Side-chain substitutions in a nanobody against a Collinsella UTRA domain

The target was a UTRA domain-containing protein from Collinsella, and the sequence used may represent just one domain of it. The binder was a nanobody (VHH). Every complex described here was modeled, and every binding outcome is a prediction drawn from those models.

Target sequence: MARRRGFTPRTECAVCEQIEADDELSDVSGFPAGSLLTHILRVRYADGKAVGTDESYYLAERVPGLTPEVVNRSVYAYLEGELGMRIVTSKRTITVEGVNDADKANLDLAGYNALAVVRGNAFDAEGIMVEYTETRQIPGFFSLYETAIRPTR

Starting nanobody: QVQLQESGGGLVQAGGSLRLSCAASGRTSSIYQMGWFRQAPGTEREFVAAIYWTTEKTYYADSVKGRFTISIDKAKNTVYLQMNSLKPEDTAVYYCAARARSLTPSGGFYWGQGTQVTVSS

This is the structural model for those sequences.
């Protein structure tokens, strides 16, 4: 995710706890109901303003040891470095959505009425879904760059 | 279901203080954030303050920073809003809100019925 002026946002962990997936979380995440998950919510700041949130759920049996200290450094560095996990498939949906009441509670919206939203699932080398995420951010902190090369017919 | 019941609203003179309370009942184990919104006639509902349940991290709208304090009593499943240095523009219906973990789409706040706060000059 691109950063304005190259500054790294400050991130605070607002939620880091284990939960059991209920039916509603199962429907939206794809984890079976009853799954033991680690629920993480981080708020990203730029220049003292809350500009985005990262809400994620990890399958606890595959991703043990997620603590606020680990989460504040880098979850993916932990997965790959400490756990030796290889994420091989990542599916993402990117949308622009109107702000909701949760966004008003979590972010400094600066007059924006819409956000960039990225939802995704990640799978390990055994094909097990280990992560579900929803990232929401104000438009000034989201860019997607892509160079498409058309293959030969 | 989660039910939220506010109390503590009323009439107060400018410069005064009020303390709002909101008790949560029902399926409270899924709640990870509680907070307060307010709505004056003819306006959109606006955010006031929120607190995350387990970390107790707090967040405030700019218009209330330094004057309002949100806190929780986890044993009572209750959130409080201490409102000091009240101004006439703080006049609104104040709604308690609770956010549950089952959310990745929009929505998922449970709402109280609201309590009126009126600040006279």
């Amino acid at each position: 995710m691109a950063r304005r002026r190259g500054f790294t946002p400050r991130t605070e962990c607002a939620v880091c706890e284990q939960i059991e997936a209920d039916d509603e979380l199962s429907d939206v995440s794809g984890f079976p109901a009853g799954s033991l998950l680690t629920h993480i919510l981080r708020v990203r700041y730029a220049d003292g303003k809350a500009v985005g949130t990262d809400e994620s759920y990890y399958l606890a049996e595959r991703v043990p040891g997620l603590t606020p200290e680990v989460v504040n450094r880098s979850v993916y560095a932990y997965l790959e470095g400490e756990l030796g996990m290889r994420i091989v498939t990542s599916k993402r949906t990117i949308t622009v959505e109107g702000v909701n009441d949760a966004d008003k509670a979590n972010l400094d919206l600066a007059g924006y009425n819409a956000l960039a939203v990225v939802r995704g699932n990640a799978f390990d080398a055994e094909g097990i879904m280990v992560e579900y995420t929803e990232t929401r951010q104000i438009p000034g902190f989201f860019s997607l760059y892509e160079t498409a090369i058309r293959p030969t017919r | 279901q989660v039910q939220l019941q506010e109390s503590g609203g009323g009439l107060v003179q400018a410069g005064g203080s009020l303390r709002l309370s909101c008790a949560a009942s029902g399926r409270t184990s899924s709640i990870y954030q509680m907070g307060w919104f307010r709505q004056a006639p003819g306006t959109e509902r606006e955010f006031v303050a929120a607190i995350y349940w387990t970390t107790e991290k707090t967040y405030y709208a700019d218009s209330v920073k330094g004057r309002f304090t949100i806190s929780i009593d986890k044993a009572k499943n209750t959130v409080y809003l201490q409102m000091n240095s009240l101004k006439p523009e703080d006049t609104a219906v104040y709604y308690c809100a609770a956010r549950a973990r089952s959310l990745t789409p929009s929505g998922g706040f449970y709402w109280g019925q609201g309590t009126q706060v009126t600040v006279s000059s």

Residues are numbered sequentially along each chain, without an antibody numbering scheme. The site on the target combined a strand surface, including E12, A14, V15, E17, I19, H39, L41 and E55, with a helical stretch from D101 to N106 and nearby E24. The nanobody's CDR1 and CDR2 lay mainly against the strands, its framework met the helix, and CDR3 reached both. Each mutant was built on the running best, initially the starting nanobody, and compared with it.

The first mutant combined R99K and S106A in CDR3, and it ranked worse. Binder R99 had formed a salt bridge with target E55 and packed against target A102, while binder S106 only grazed target N100. The mutant could not be placed with confidence. Lysine keeps the charge but lacks arginine's broad, flat tip, a possible cause that the paired substitutions left unproven.

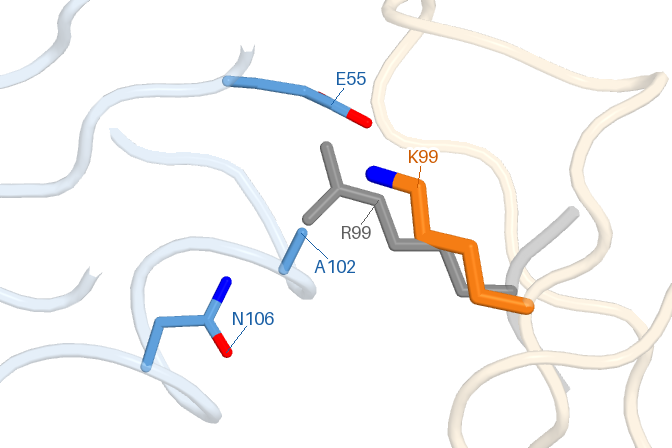
R99K beside target E55, A102 and N106, with the old side chain in gray, the new one in orange and target residues in blue. Only one of the repeated predictions is pictured each time, with dashes for its possible hydrogen bonds; only those that persist from model to model count as bonds in the text.

T54S in CDR2 with R101H in CDR3 gave a better predicted binder, which became the running best. Binder S54, like the threonine before it, only brushed the strand around target A14. Binder R101 had made a salt bridge with target E17, a hydrogen bond to H39 and packing contacts with I19 and H39, whereas histidine kept just the I19 packing. These contacts did not explain the gain, and neither substitution could be credited alone.

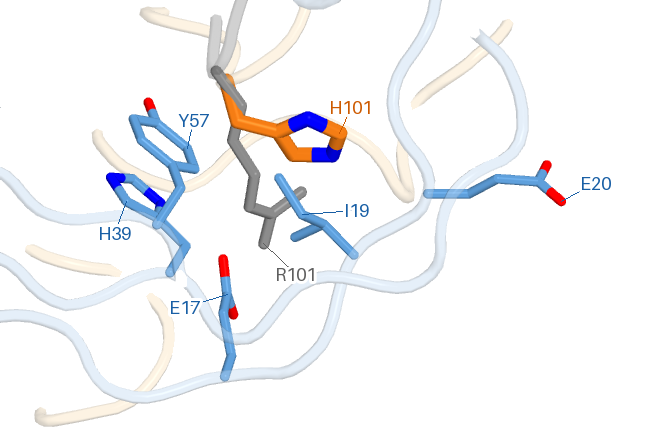
R101H among target E17, I19 and H39.

P105R, in CDR3, left predicted binding essentially unchanged. Proline and arginine both packed against target V28, and the added charge found no partner. The substitution was not kept.

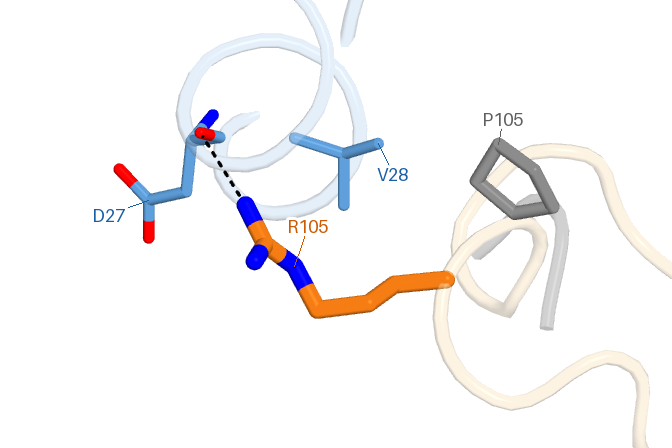
P105R near target D27 and V28, with the old binder laid onto the new pose.

The predicted effect of F109Y, also in CDR3, was neutral, so phenylalanine stayed. Both rings packed on D101 and A102 of the target helix. A hydrogen bond involving backbone appeared between binder R45 and target K104, but neither it nor the new hydroxyl brought a clear benefit.

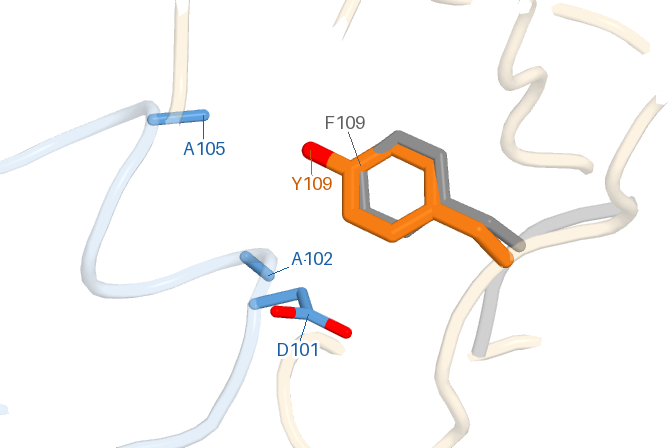
F109Y against target D101, A102 and A105.

With K57L in CDR2, predicted binding was stronger, and this mutant became the running best. The lysine had packed on target E12 and formed a salt bridge with it. Leucine gave up the bridge but packed on both E12 and A14, and binder G107 gained a backbone-to-backbone hydrogen bond with target A102. Exposed salt bridges compete with water and often contribute little, so covering more nonpolar surface may have been the better trade.

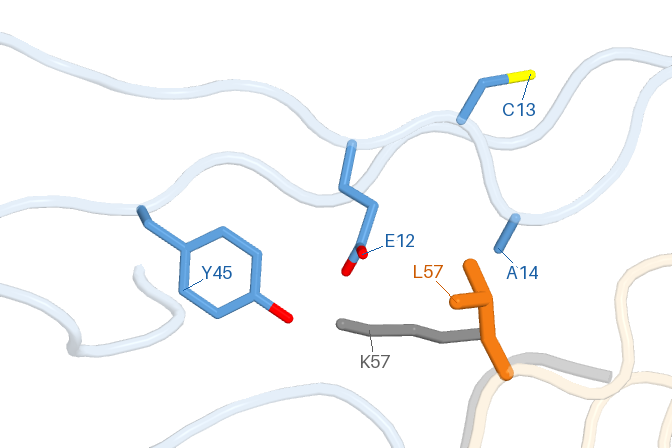
K57L beside target E12, C13 and A14.

The CDR3 pair T104S and P105R ranked about level with the running best and was set aside. Binder residue 104 went from grazing target E55 and Y57 to grazing L25 as well, and arginine again simply replaced proline against target V28.

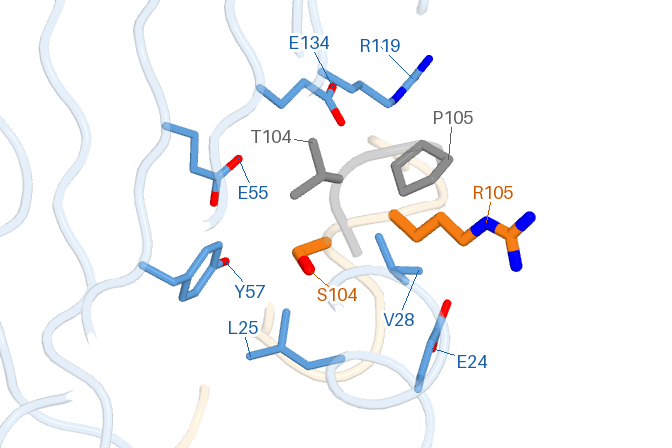
T104S and P105R near target L25, V28, E55 and Y57.

T104S alone likewise made no appreciable predicted difference and was not retained. The serine had no persistent target contact, although binder H101 picked up packing against target E17. The threonine's light contacts appeared dispensable.

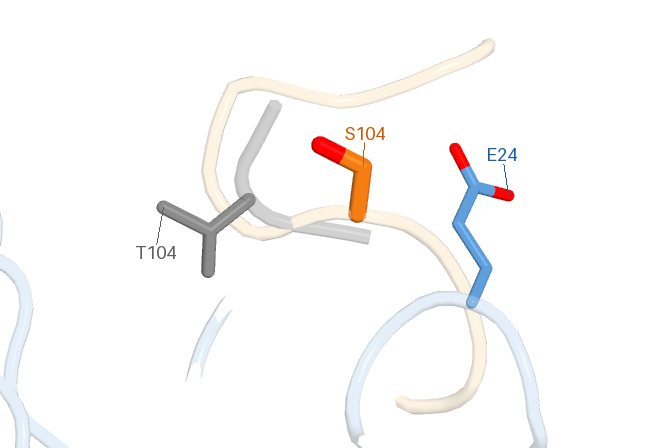
T104S near target E24, with the old binder laid onto the new pose.

H101F with S102W produced a much poorer predicted binder. In CDR3, phenylalanine added target H39 to the I19 packing, and tryptophan reached target D22 and E24 where serine had held no steady contact. Binder F37 also gained packing on target K104, but the backbone bond from binder G107 to target A102 disappeared. The bulky rings may have displaced the loop or shielded acidic groups from water. More contact did not mean a better prediction.

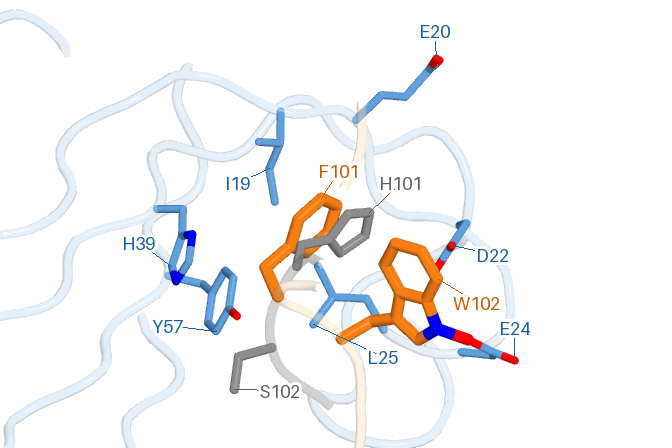
H101F and S102W among target I19, D22, E24 and H39.

Y52R in CDR2 together with G107D in CDR3 ranked far worse. No reliable pose emerged. Binder Y52 had packed on target A14, V15 and L41 while hydrogen bonding to N106, linking strands and helix, and binder G107 had bonded to the backbone of target A102. A charged arginine seems ill suited to that nonpolar patch, and aspartate restricts a backbone more than glycine does, so either could have been responsible.

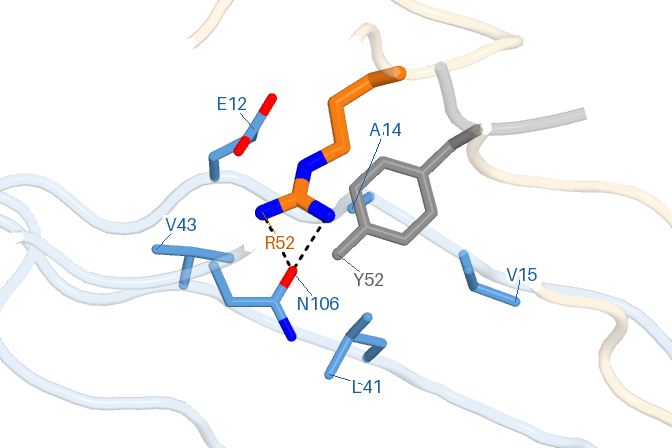
Y52R beside target A14, V15, L41 and N106.

For L57Y, P105D and F109V, the predicted effect was strongly negative. The original binder residues had packed on target E12 and A14, on V28, and on D101 and A102, respectively, and the mutant had no dependable pose. Removing the ring at binder position 109 and bringing aspartate to an acidic surface were both plausible liabilities, though their effects could not be separated from that of L57Y.

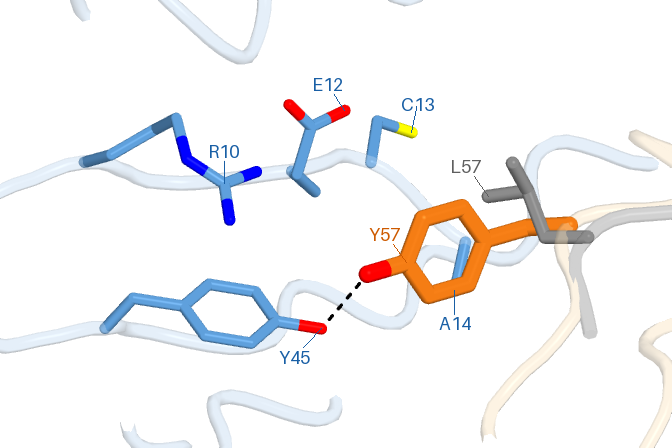
L57Y near target E12, C13 and A14.

Predicted binding was also much weaker with S54D, R99Y and S102T, and the model settled on no convincing arrangement. Binder S54 had lain lightly against target A14 and E17, so aspartate risked repulsion from E17. Tyrosine could not reproduce the salt bridge from binder R99 to target E55. Binder S102 had no stable contact to lose.

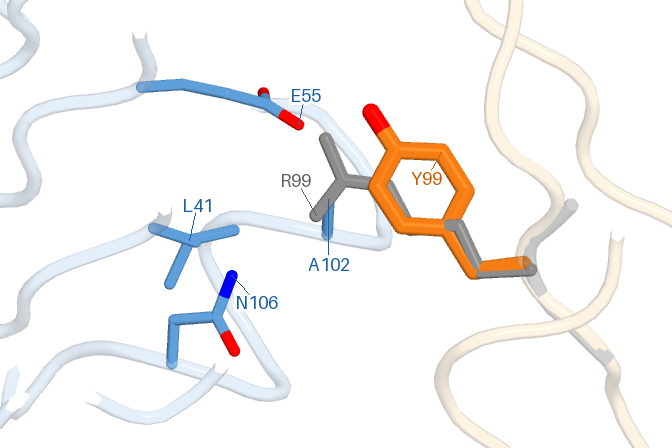
R99Y near target L41, E55, A102 and N106, with the variant laid onto the earlier design's pose.

The mutant carrying Y59V, R99Y and P105I ranked far below the running best. Binder Y99 still packed on target A102 but lost the salt bridge to E55, and binder I105 lost the contact with target V28. In CDR2, V59 only skimmed target A105, as tyrosine had. New packing between binder F37 and target K104 evidently did not compensate. Every replacement of R99 had now accompanied a decline, though always alongside other substitutions.

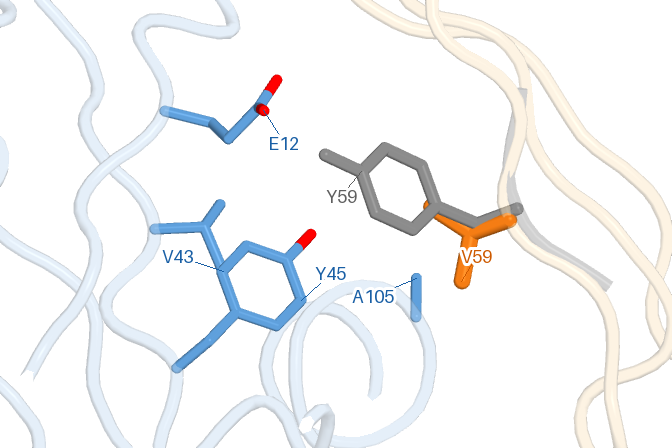
Y59V near target V43, Y45 and A105.

Y59T with G107S had no clear predicted effect and was not carried forward. Binder T59 gained a hydrogen bond to the backbone of target A105, while binder S107 lost glycine's bond to target A102 and only brushed E24. The changes may have offset each other, or both may have mattered little.

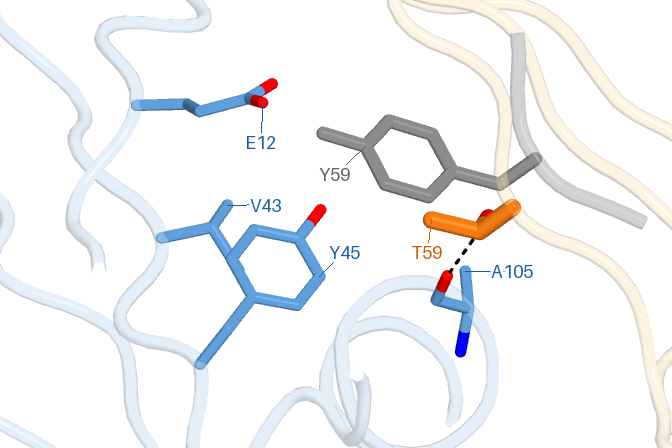
Y59T near target V43, Y45 and A105.

Q33K in CDR1 with G107A made a far poorer predicted binder. Lysine preserved glutamine's hydrogen bond to target N106, but alanine lost the backbone bond to target A102. CDR3 rearranged, with binder H101 packing on target E17, binder T104 on V28, and binder P105 moving from V28 to E55. Binder T55 also lost its hydrogen bond to the backbone of target A14. Since G107S had been tolerated in another pair, the loss of glycine was not a sufficient explanation.

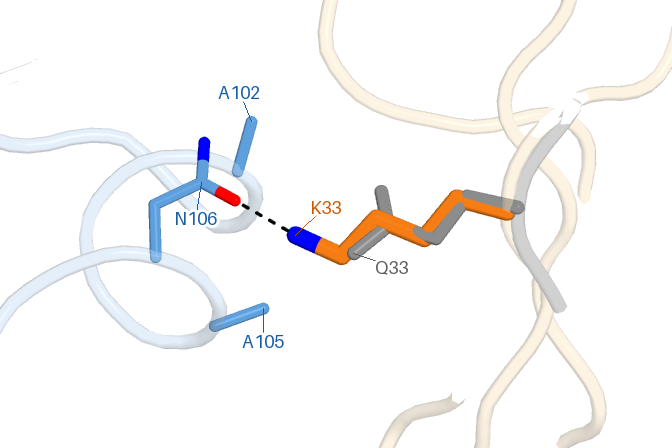
Q33K beside target A102, A105 and N106.

On its own, F109Q had a large negative predicted effect. Glutamine scarcely reached target D101 and A102, where the ring had packed. Binder L103 found target L25, V28 and Y132, but binder P105 left V28 and binder G107 lost its bond to A102. Given that tyrosine had been tolerated, an aromatic ring here probably helped seat CDR3 against the helix.

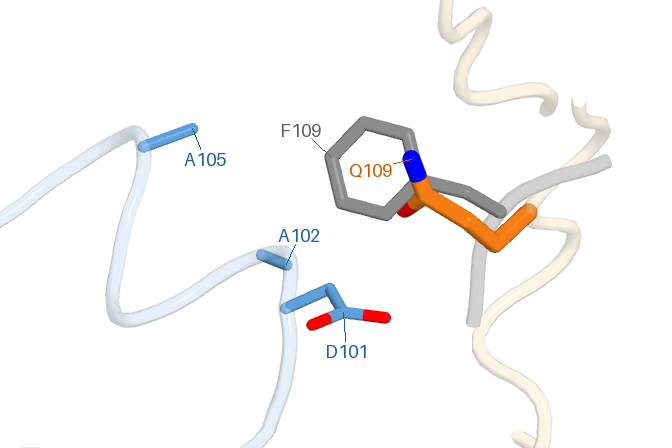
F109Q beside target D101, A102 and A105.

Y32F, A100S and P105R together ranked better and became the running best. In CDR1, F32 kept the packing on target V15 and H39 while giving up the hydroxyl's bond to E55. Binder residue 100 had no lasting contact as either alanine or serine. Binder R105 now formed a salt bridge with target E24 in place of the packing on V28. That pairing may have helped, but P105R had been neutral earlier, so the gain belonged to the combination.

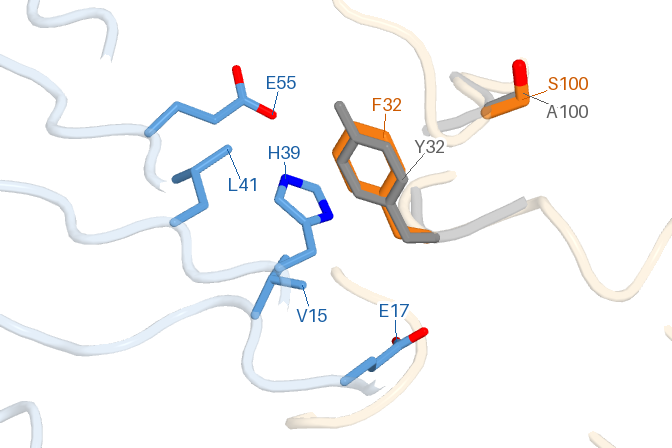
Y32F and A100S near target V15, H39, L41 and E55.

A50L, in CDR2, weakened predicted binding. Leucine packed on target A105, which alanine had hardly reached, but binder F47 lost its packing on target K104, and binder Y59 lost its packing on A105 and N106. The larger side chain probably acted as a wedge, holding its neighbors away from the helix.

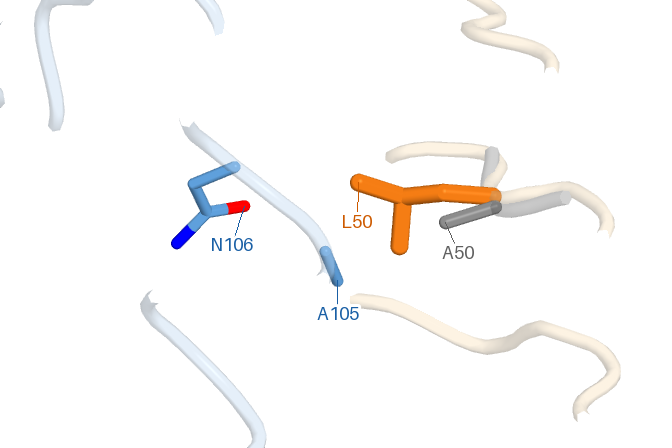
A50L against target A105 and N106.

The combination of Q33L, Y59Q and F109Y ranked far worse. Leucine could not make the hydrogen bond from binder Q33 to target N106. In the running best, binder Y59 had come to pack along target A105 to D108, hydrogen bonding to D108 and to the backbone of L107 and D108, whereas glutamine made only glancing contacts. Binder Y109 retained the packing on target D101 and A102 and had been neutral before, which pointed toward the other two substitutions.

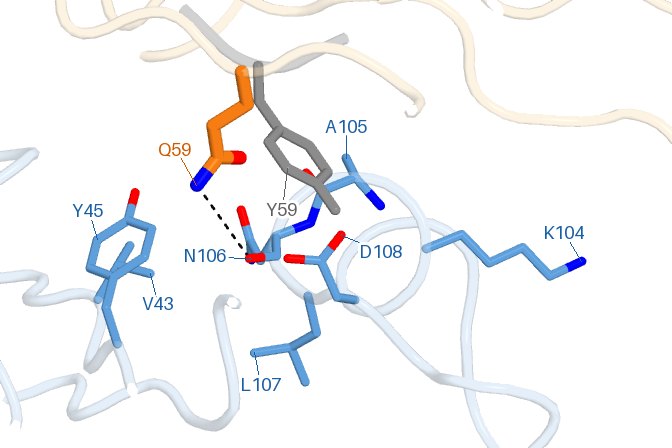
Y59Q near target A105, N106, L107 and D108.

The best design overall carried Y32F, T54S, K57L, A100S, R101H and P105R. It ranked far better than the starting nanobody, and its predicted interface was moderately confident.

Final nanobody: QVQLQESGGGLVQAGGSLRLSCAASGRTSSIFQMGWFRQAPGTEREFVAAIYWSTELTYYADSVKGRFTISIDKAKNTVYLQMNSLKPEDTAVYYCAARSHSLTRSGGFYWGQGTQVTVSS

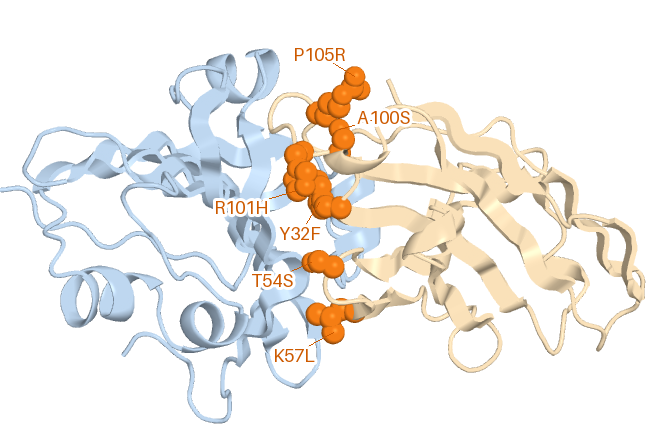
The final complex, with the target in pale blue, the binder in pale orange and the side chains that differ from the start as orange spheres.

On the target's strands, the predictions favored nonpolar packing with a few well-placed hydrogen bonds. Binder F32 covered target V15 and H39, binder Y52 covered A14, V15 and L41, and binder T55 bonded to the backbone of A14. Leucine was preferred to lysine at binder position 57, the only gain traced to a single substitution. At the edge, binder H101 packed on target I19 and H39 and, in the final model, hydrogen bonded to E17 and H39, while binder R105 paired with target E24.

Along the target's helix, the predictions favored an aromatic ring at binder position 109 and a small residue at 50. Framework F37, F47 and W111 supplied further packing, binder Q33 and Y52 hydrogen bonded to target N106, and binder Y59 lay along the helix end. Arginine remained the safest choice at binder position 99, although it finished with only its packing on target A102.

The clearest things to avoid were crowding at binder position 50 and losing the ring at 109. Combinations that placed large rings at binder positions 101 and 102, introduced aspartate, or replaced Q33, Y52 or R99 also fared poorly in the predictions, though individual blame remained uncertain.